The target is TusD, a subunit of a sulfurtransferase complex from Gammaproteobacteria, with the sequence: MRFALLVTAAPDQEAAFLAWRFADAALAEGHEIVRVFFAGAGVAHGNLLSTPPRDETPLTARWQRLQEEHDIELVVCVAAALRRGVVDDLNARSWELPAANLAVGFLISGLGQLAEAQLEADRLVTFPG

The starting design is a 63-residue minibinder: DEEEEEELVDRLLALILRAAAAIKEGSPEAERLIREIFSILESAPPSSIMYLVYQIAIQLLSN

Predicted complex (target, then binder):
């Protein structure tokens, strides 16, 4: 099956960990993840500065690994990202911010990408916070 | 026991994904898988993560 994921849970919430576990399990079972869309508090997944305790792998890094291995699109909602201080180089320049912090492998885009994913995928699965 | 819960979550996710595919294909296996999933969920100790897994099952397995 082809899945699209909507993650609004923050990276420190159980639903966010479950979203990653769902994606990993789906790929292991031979399914596809068309796109993972991070919105609301979920945009923090794209923040390269996310640093949990040293003995844990950050969810950001876990998603980056899946993106590299399976070529999954990781999309962060532009409006929610800017509101929560997650910015790419283009937006940092446009808003005259001192730095960009978007993690490698993530893209900033609008809600149209979610709508397109819903048309392409067999199912949309949501992970609310 | 957290190790037992993690194994149960992984087992449930695999069963849910197989059941979702079986439903889409019209496979008779879907009913057996759904019964197994909800039997496990009903017997598992209640926890926040188990409730979230239950919600995924509802999202994917109810039409």
């Amino acid at each position: 099956m082809r899945f699209a994921l909507l993650v609004t849970a923050a990276p420190d919430q159980e639903a966010a960990f479950l979203a990653w576990r769902f994606a990993d399990a789906a790929l292991a079972e031979g399914h596809e993840i068309v796109r993972v869309f991070f919105a609301g508090a979920g945009v923090a997944h794209g923040n390269l500065l996310s640093t949990p305790p040293r003995d844990e792998t950050p969810l950001t890094a876990r998603w980056q690994r899946l993106q590299e291995e399976h070529d999954i699109e990781l999309v962060v909602c532009v409006a929610a990202a800017l509101r929560r201080g997650v910015v790419d180089d283009l937006n940092a320049r446009s808003w005259e911010l001192p730095a960009a912090n978007l993690a490698v492998g993530f893209l900033i885009s609008g809600l149209g990408q979610l709508a397109e994913a819903q048309l392409e995928a067999d199912r949309l699965v949501t992970f609310p916070g | 026991d957290e190790e037992e819960e993690e194994e149960l979550v992984d087992r449930l996710l695999a069963l849910i994904l197989r059941a979702a595919a079986a439903i889409k294909e019209g496979s008779p296996e879907a009913e057996r898988l759904i019964r197994e999933i909800f039997s496990i969920l009903e017997s598992a100790p209640p926890s926040s993560i188990m409730y979230l897994v239950y919600q995924i099952a509802i999202q994917l397995l109810s039409n």

The site on TusD centres on a helix bearing L18 and F22, beside strands that contribute F3, V125 and F127. Around this hydrophobic patch lie the charged target residues E14, R21, E29, D122 and R123. The binder meets the site with its first and third helices.

Nothing here is measured in a laboratory: the structures and the effects on binding are all computed. Each mutant is made from, and compared with, the parent sequence, meaning the best design up to that point. Substitutions are always in the binder.

## Mutant 1: S48K

Binder S48, in helix 3, hydrogen-bonds to target E14. Next to the parent sequence, the S48K variant is predicted to bind about equally well, and it is not retained. The lysine rests against E14 without forming a salt bridge, while binder I49 trades its contact with target L18 for a backbone hydrogen bond to E14. These exchanges may roughly cancel.

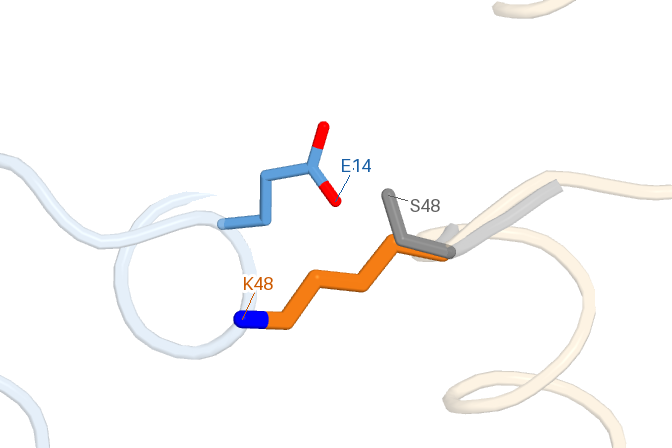
S48K beside target E14, with the old side chain in gray, the new one in orange and target residues in blue. Dashes in these pictures mark polar contacts in a single prediction; the text counts only contacts that most of the models share.

## Mutant 2: V9D, I56F

Binder V9 only grazes target L18 and R21, whereas I56 lies against L18, F22 and F127. Together, V9D and I56F sharply decrease the predicted affinity. The mutant has no reliably modelled position on the target. A phenyl ring may crowd the hydrophobic patch, or a carboxylate may be unwelcome near L18.

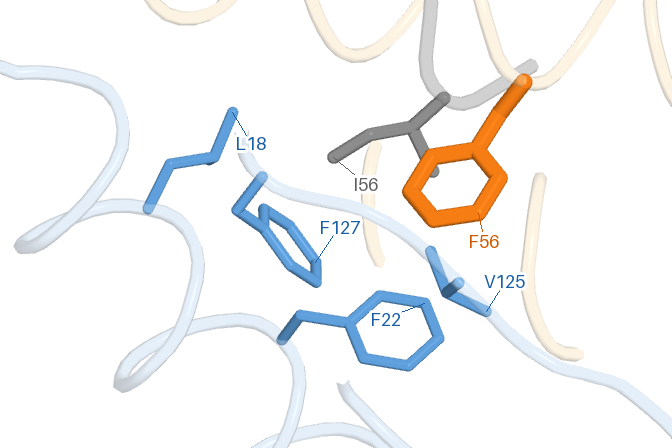
I56F, laid onto the parent's pose, with target L18, F22, V125 and F127.

## Mutant 3: I56V

Binder I56, in contact with target L18, F22 and F127, now loses one carbon. The modelled effect of I56V is a tighter hold, and this mutant becomes the parent sequence. Valine keeps both phenylalanine contacts and gives up L18. A smaller hydrophobic side chain may let helix 3 settle more comfortably, which would also fit the result with phenylalanine.

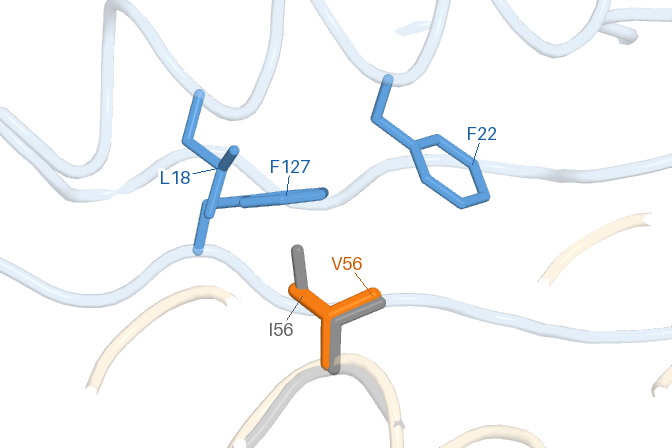
I56V with target L18, F22 and F127.

## Mutant 4: D10Y, K24G, S48Y, Q59S

Binder D10 and K24 form salt bridges with target R21 and D122, and K24 also touches M1. Binder S48 hydrogen-bonds to target E14, and Q59 to T126 and R123. The mutant's predicted grip is looser than before. The tyrosines merely lean on R21 and E14, glycine makes no lasting contact, and serine hardly reaches R123. The lost polar bonds probably outweigh a new salt bridge from binder E6 to target R21.

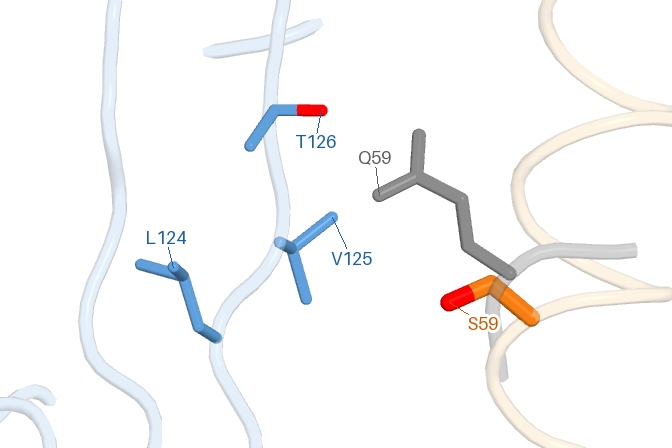
Q59S beside target L124, V125 and T126.

## Mutant 5: E2R, I49M

Binder E2 has no stable contact with the target, and I49 touches target L18. Introduced together, E2R and I49M are a predicted improvement for binding, and both enter the parent sequence. Methionine spans target E14 and L18, and binder L17 gains a contact with target E29. Arginine still makes no lasting contact. Methionine's longer reach is a plausible cause, although the charge reversal could also contribute.

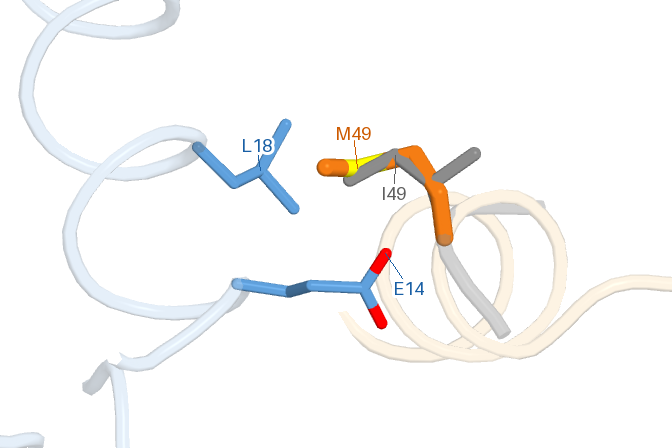
I49M with target E14 and L18.

## Mutant 6: E6N, L13Y

Binder E6 rests on target R21, and L13 sits among L18, R21, F22 and A25. This mutant is predicted to bind worse than the parent sequence. Asparagine adds a contact with target F17, while tyrosine hydrogen-bonds to the backbone of L18 and keeps the other neighbours. The added contacts do not explain the decline, though tyrosine may be too bulky or polar for this position.

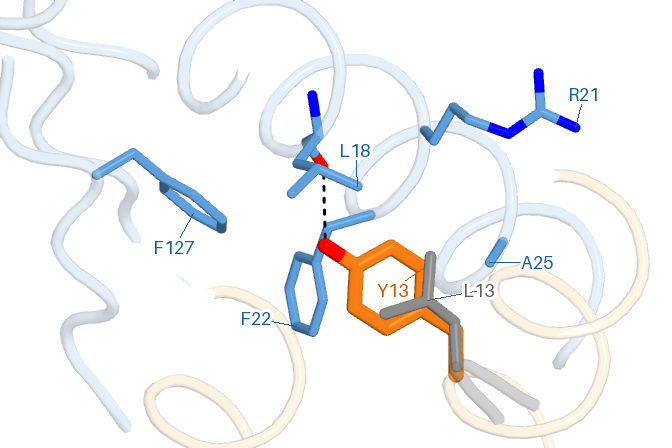
L13Y among target L18, R21, F22, A25 and F127.

## Mutant 7: E6D, V9F, L52V, L60M

Binder E6 touches target R21, V9 skims L18 and R21, and L52 covers E14 and A15. Binder L60 nestles among target F3, F22, R123 and V125. The four substitutions greatly decrease the computed affinity, and no dependable complex emerges. Adding bulk at position 9 while reshaping two helix 3 contacts may spoil the fit, but no single substitution can be blamed.

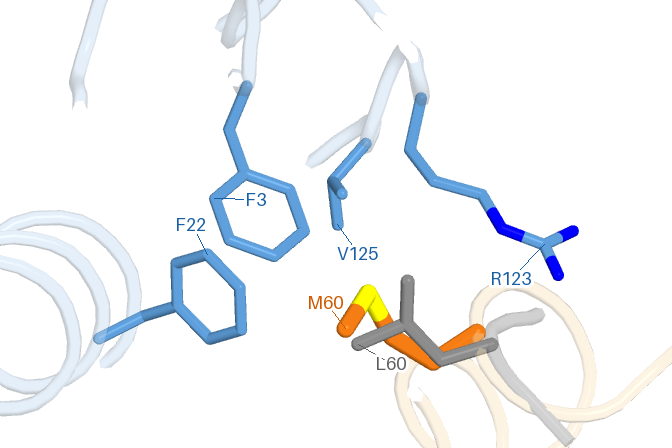
L60M with target F3, F22, R123 and V125.

## Mutant 8: D10E, Q59R

Binder D10 pairs with target R21, and Q59 hydrogen-bonds to R123 and to both the backbone and side chain of T126. The predicted effect is a looser hold. Glutamate preserves the salt bridge, but arginine loses the hydrogen bonds. Binder V56 also lets go of target F127, and L60 of F3 and V125. This points to Q59R, suggesting that glutamine's amide secures helix 3 against the target strand, although D10E is not excluded.

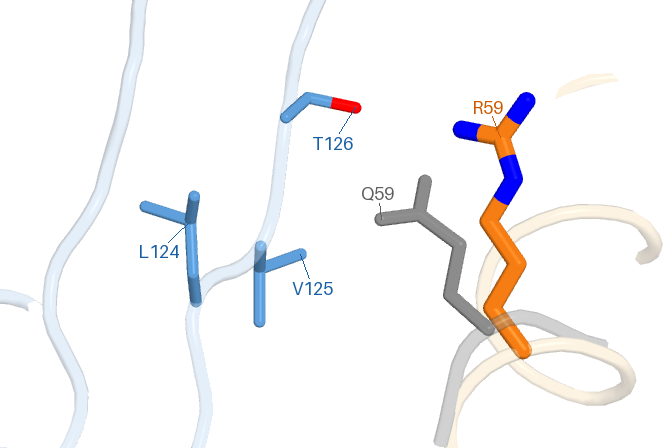
Q59R beside target L124, V125 and T126.

## Mutant 9: E31R

Binder E31 lies in helix 2 and has no persistent target contact. The E31R variant's modelled grip is looser than before. Arginine makes no such contact either, so the interface offers no explanation. The reversal may disturb the charge balance within the binder.

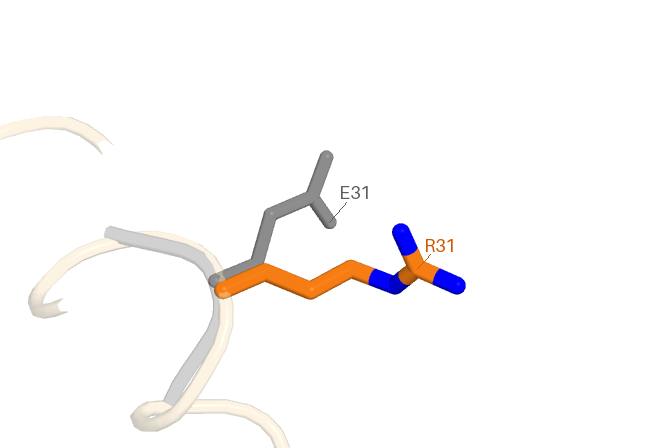
E31R, with no target residue close enough to be drawn.

## Mutant 10: L13I, A21L, Q59L, L60F

Binder L13 contacts the central target helix, A21 touches target M1, Q59 bonds to R123 and T126, and L60 lies against F3, F22, R123 and V125. These substitutions are a large predicted setback for binding, leaving the binder's placement uncertain. Leucine cannot supply glutamine's side-chain hydrogen bonds, and the other new residues may be the wrong shape despite being hydrophobic.

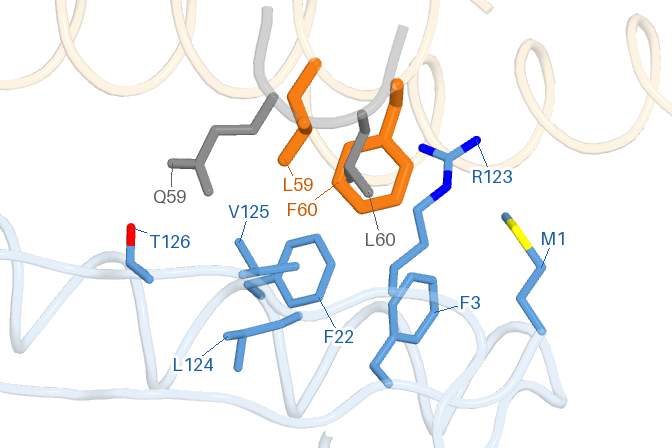
L60F and Q59L with target M1, F3, F22 and R123 to T126.

## Mutant 11: K24Q

Binder K24 touches target M1 and forms a salt bridge with D122. The K24Q variant is expected to bind about as well as the parent sequence, which stays unchanged. Glutamine keeps the M1 contact and loses the salt bridge. That ion pair apparently contributes little, perhaps because water competes for it at the edge of the site.

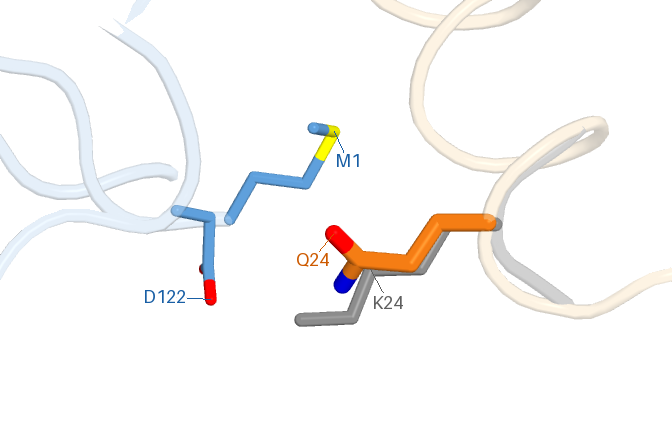
K24Q with target M1 and D122.

## Mutant 12: E6P

Binder E6, near the start of helix 1, rests on target R21. E6P does not appreciably alter the predicted affinity and is not kept. The proline's backbone hydrogen-bonds to R21, and binder V9 now packs against the same arginine. Proline is often tolerated near the start of a helix, which may explain why it does no harm here.

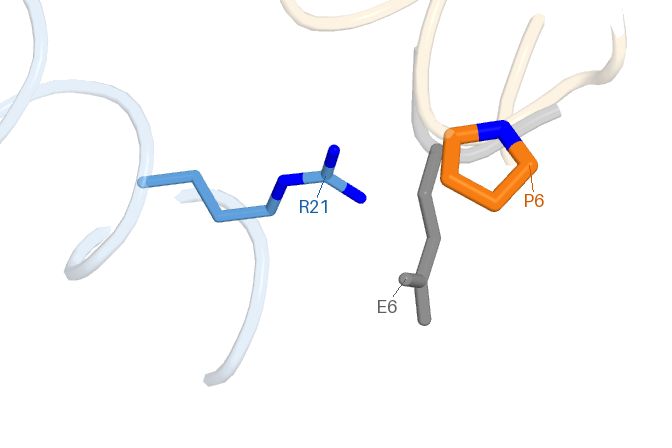
E6P beside target R21.

## Mutant 13: L17P, V53A

Binder L17, midway along helix 1, contacts target F3, F22, A25, A26, E29 and H31, while V53 touches L18. The computed hold becomes far looser. Proline retains only F3, F22 and H31, and alanine scarcely reaches L18. Both substitutions remove hydrophobic packing, and a proline this deep in a helix probably distorts it as well.

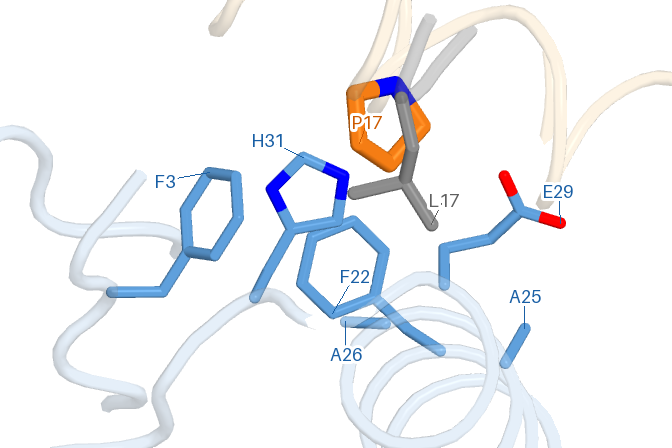
L17P among target F3, F22, A25, A26, E29 and H31.

## Mutant 14: D10I, L60K

Binder D10 forms the salt bridge to target R21, and L60 occupies the hollow lined by F3, F22, R123 and V125. The mutant's predicted grip is much looser than before, and no trustworthy arrangement is found. Isoleucine cannot pair with R21, and lysine would bring a positive charge among hydrophobic residues, next to R123. Either could account for the loss.

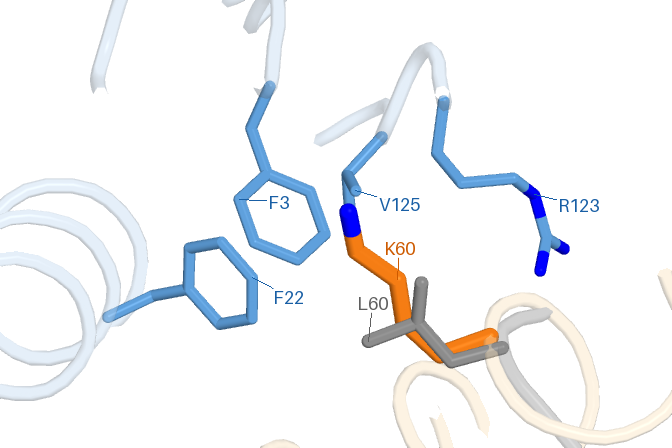
L60K, laid onto the parent's pose, with target F3, F22, R123 and V125.

## Mutant 15: E6L, A14V, I23R, K24Q

Binder E6 touches target R21, A14 only brushes E29, I23 has no stable target contact, and K24 meets M1 and D122. The set is a predicted improvement for binding, and all four substitutions join the parent sequence. Leucine covers target F17 and R21, valine reaches E29, and glutamine lies against M1 and D122. Binder R23 makes no lasting contact.

Elsewhere, binder R2 gains a salt bridge to target E14, while S48 loses its bond to E14, and L17 and R18 no longer pack against E29. Since K24Q alone is neutral, the gain plausibly comes from the new packing along helix 1 and the R2 salt bridge, though the contributions cannot be separated.

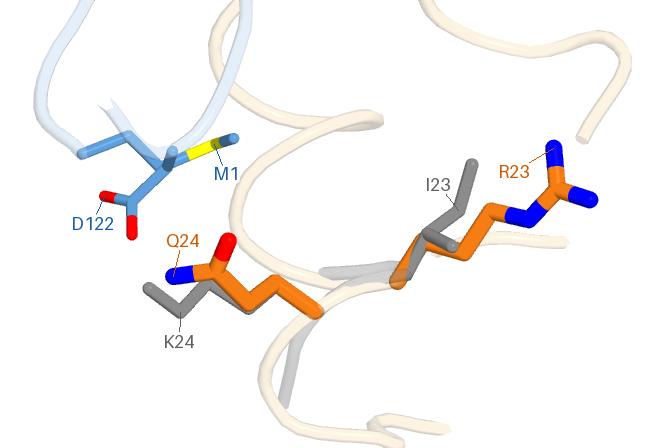
K24Q and I23R with target M1 and D122.

## Mutant 16: L6M, V14L, A20I, L52T

Binder L6 contacts target F17 and R21, V14 contacts E29, A20 contacts M1, and L52 contacts E14 and A15. This mutant is predicted to bind worse than its parent. Methionine loses F17, leucine keeps E29, isoleucine adds F3, and threonine shifts to A15 and L18. Binder L17, A21 and Q59 lose their links to target H31, M1 and R123, respectively. The larger residues at positions 14 and 20 may nudge helix 1 out of place, and threonine brings a hydroxyl near hydrophobic L18.

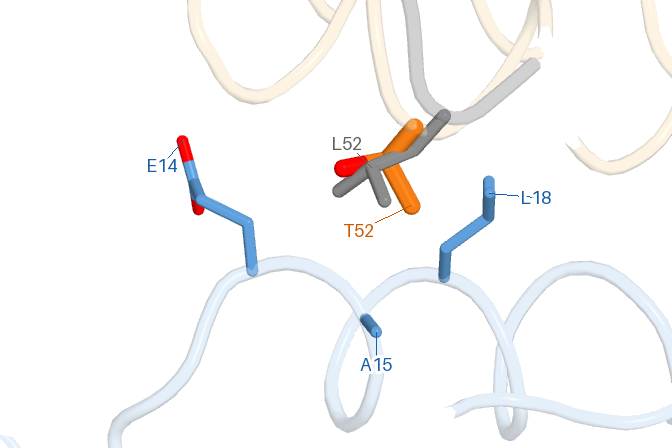
L52T with target E14, A15 and L18.

## Mutant 17: D10N, L17N, M49F, Q59S

Binder D10 pairs with target R21, L17 fills the pocket by F3 and F22, M49 spans E14 and L18, and Q59 bonds to R123 and T126. The substitutions severely decrease the expected affinity, and the complex cannot be modelled with confidence. Removing a charge, making a hydrophobic anchor polar and shortening glutamine probably weaken several attachments at once. The role of M49F is unknown.

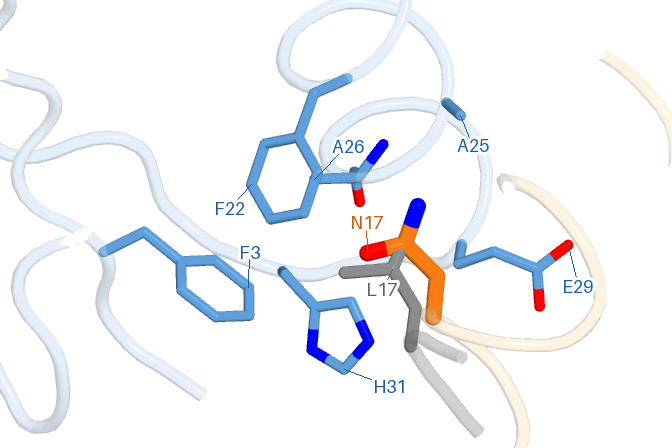
L17N among target F3, F22, A25, A26, E29 and H31.

## Mutant 18: Q24H

Binder Q24 lies against target M1 and D122. With Q24H the predicted hold is neither tighter nor looser, and the parent sequence stands. Histidine keeps both contacts, although binder A20 loses target M1. As with K24Q, this edge position appears to accept different polar side chains.

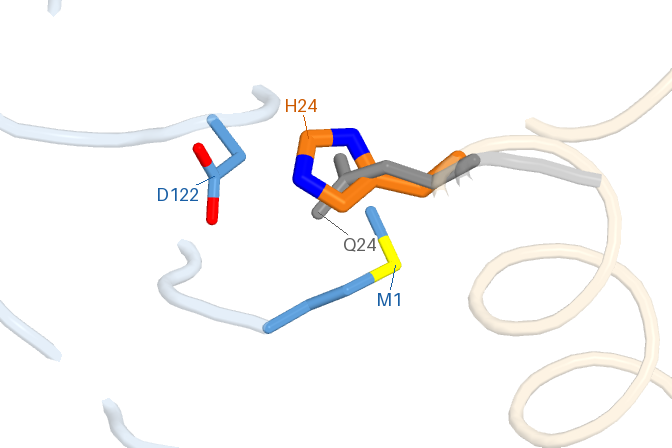
Q24H with target M1 and D122.

## The resulting design

The best design is mutant 15, which carries E2R, E6L, A14V, I23R, K24Q, I49M and I56V. It is predicted to bind far better than the starting design, with a confidently modelled interface, and its sequence is: DREEELELVDRLLVLILRAAAARQEGSPEAERLIREIFSILESAPPSSMMYLVYQVAIQLLSN

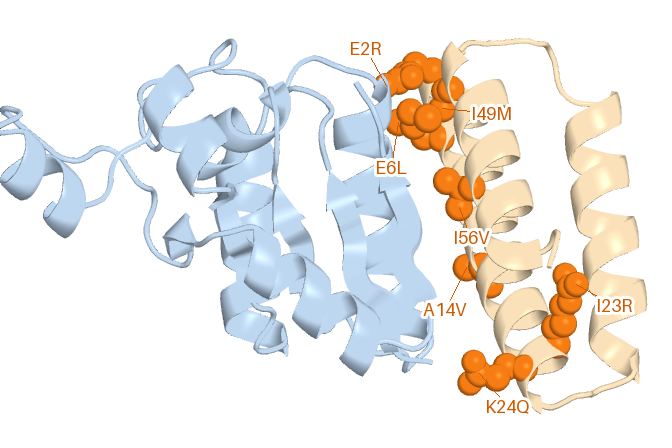
The whole final complex, with the target in pale blue, the binder in pale orange and side chains that differ from the start as orange spheres.

The predictions favor a closely fitted hydrophobic core over target F3, L18, F22, V125 and F127. Binder leucines 13, 17 and 60 carry much of it, supported by L52 and V53, and every mutant that replaces one of these fares worse, although always alongside other substitutions. The clearest single result is at position 56, where valine is preferred to isoleucine. The improved designs also extend nonpolar packing outward, with binder M49 on target E14 and L18, L6 on F17 and R21, and V14 on E29.

Around this core, the predictions favor glutamine at binder position 59 to hydrogen-bond with the target strand at T126, and aspartate at position 10 facing target R21. Binder R2 and R18 complement target E14 and E29. Position 24 accepts lysine, glutamine or histidine, and position 48 serine or lysine. The changes to avoid appear to be aromatic bulk, charge or polar groups in the core, proline in the middle of helix 1, and loss of the position 59 amide. Even a residue away from the interface can matter, as the predicted cost of E31R shows.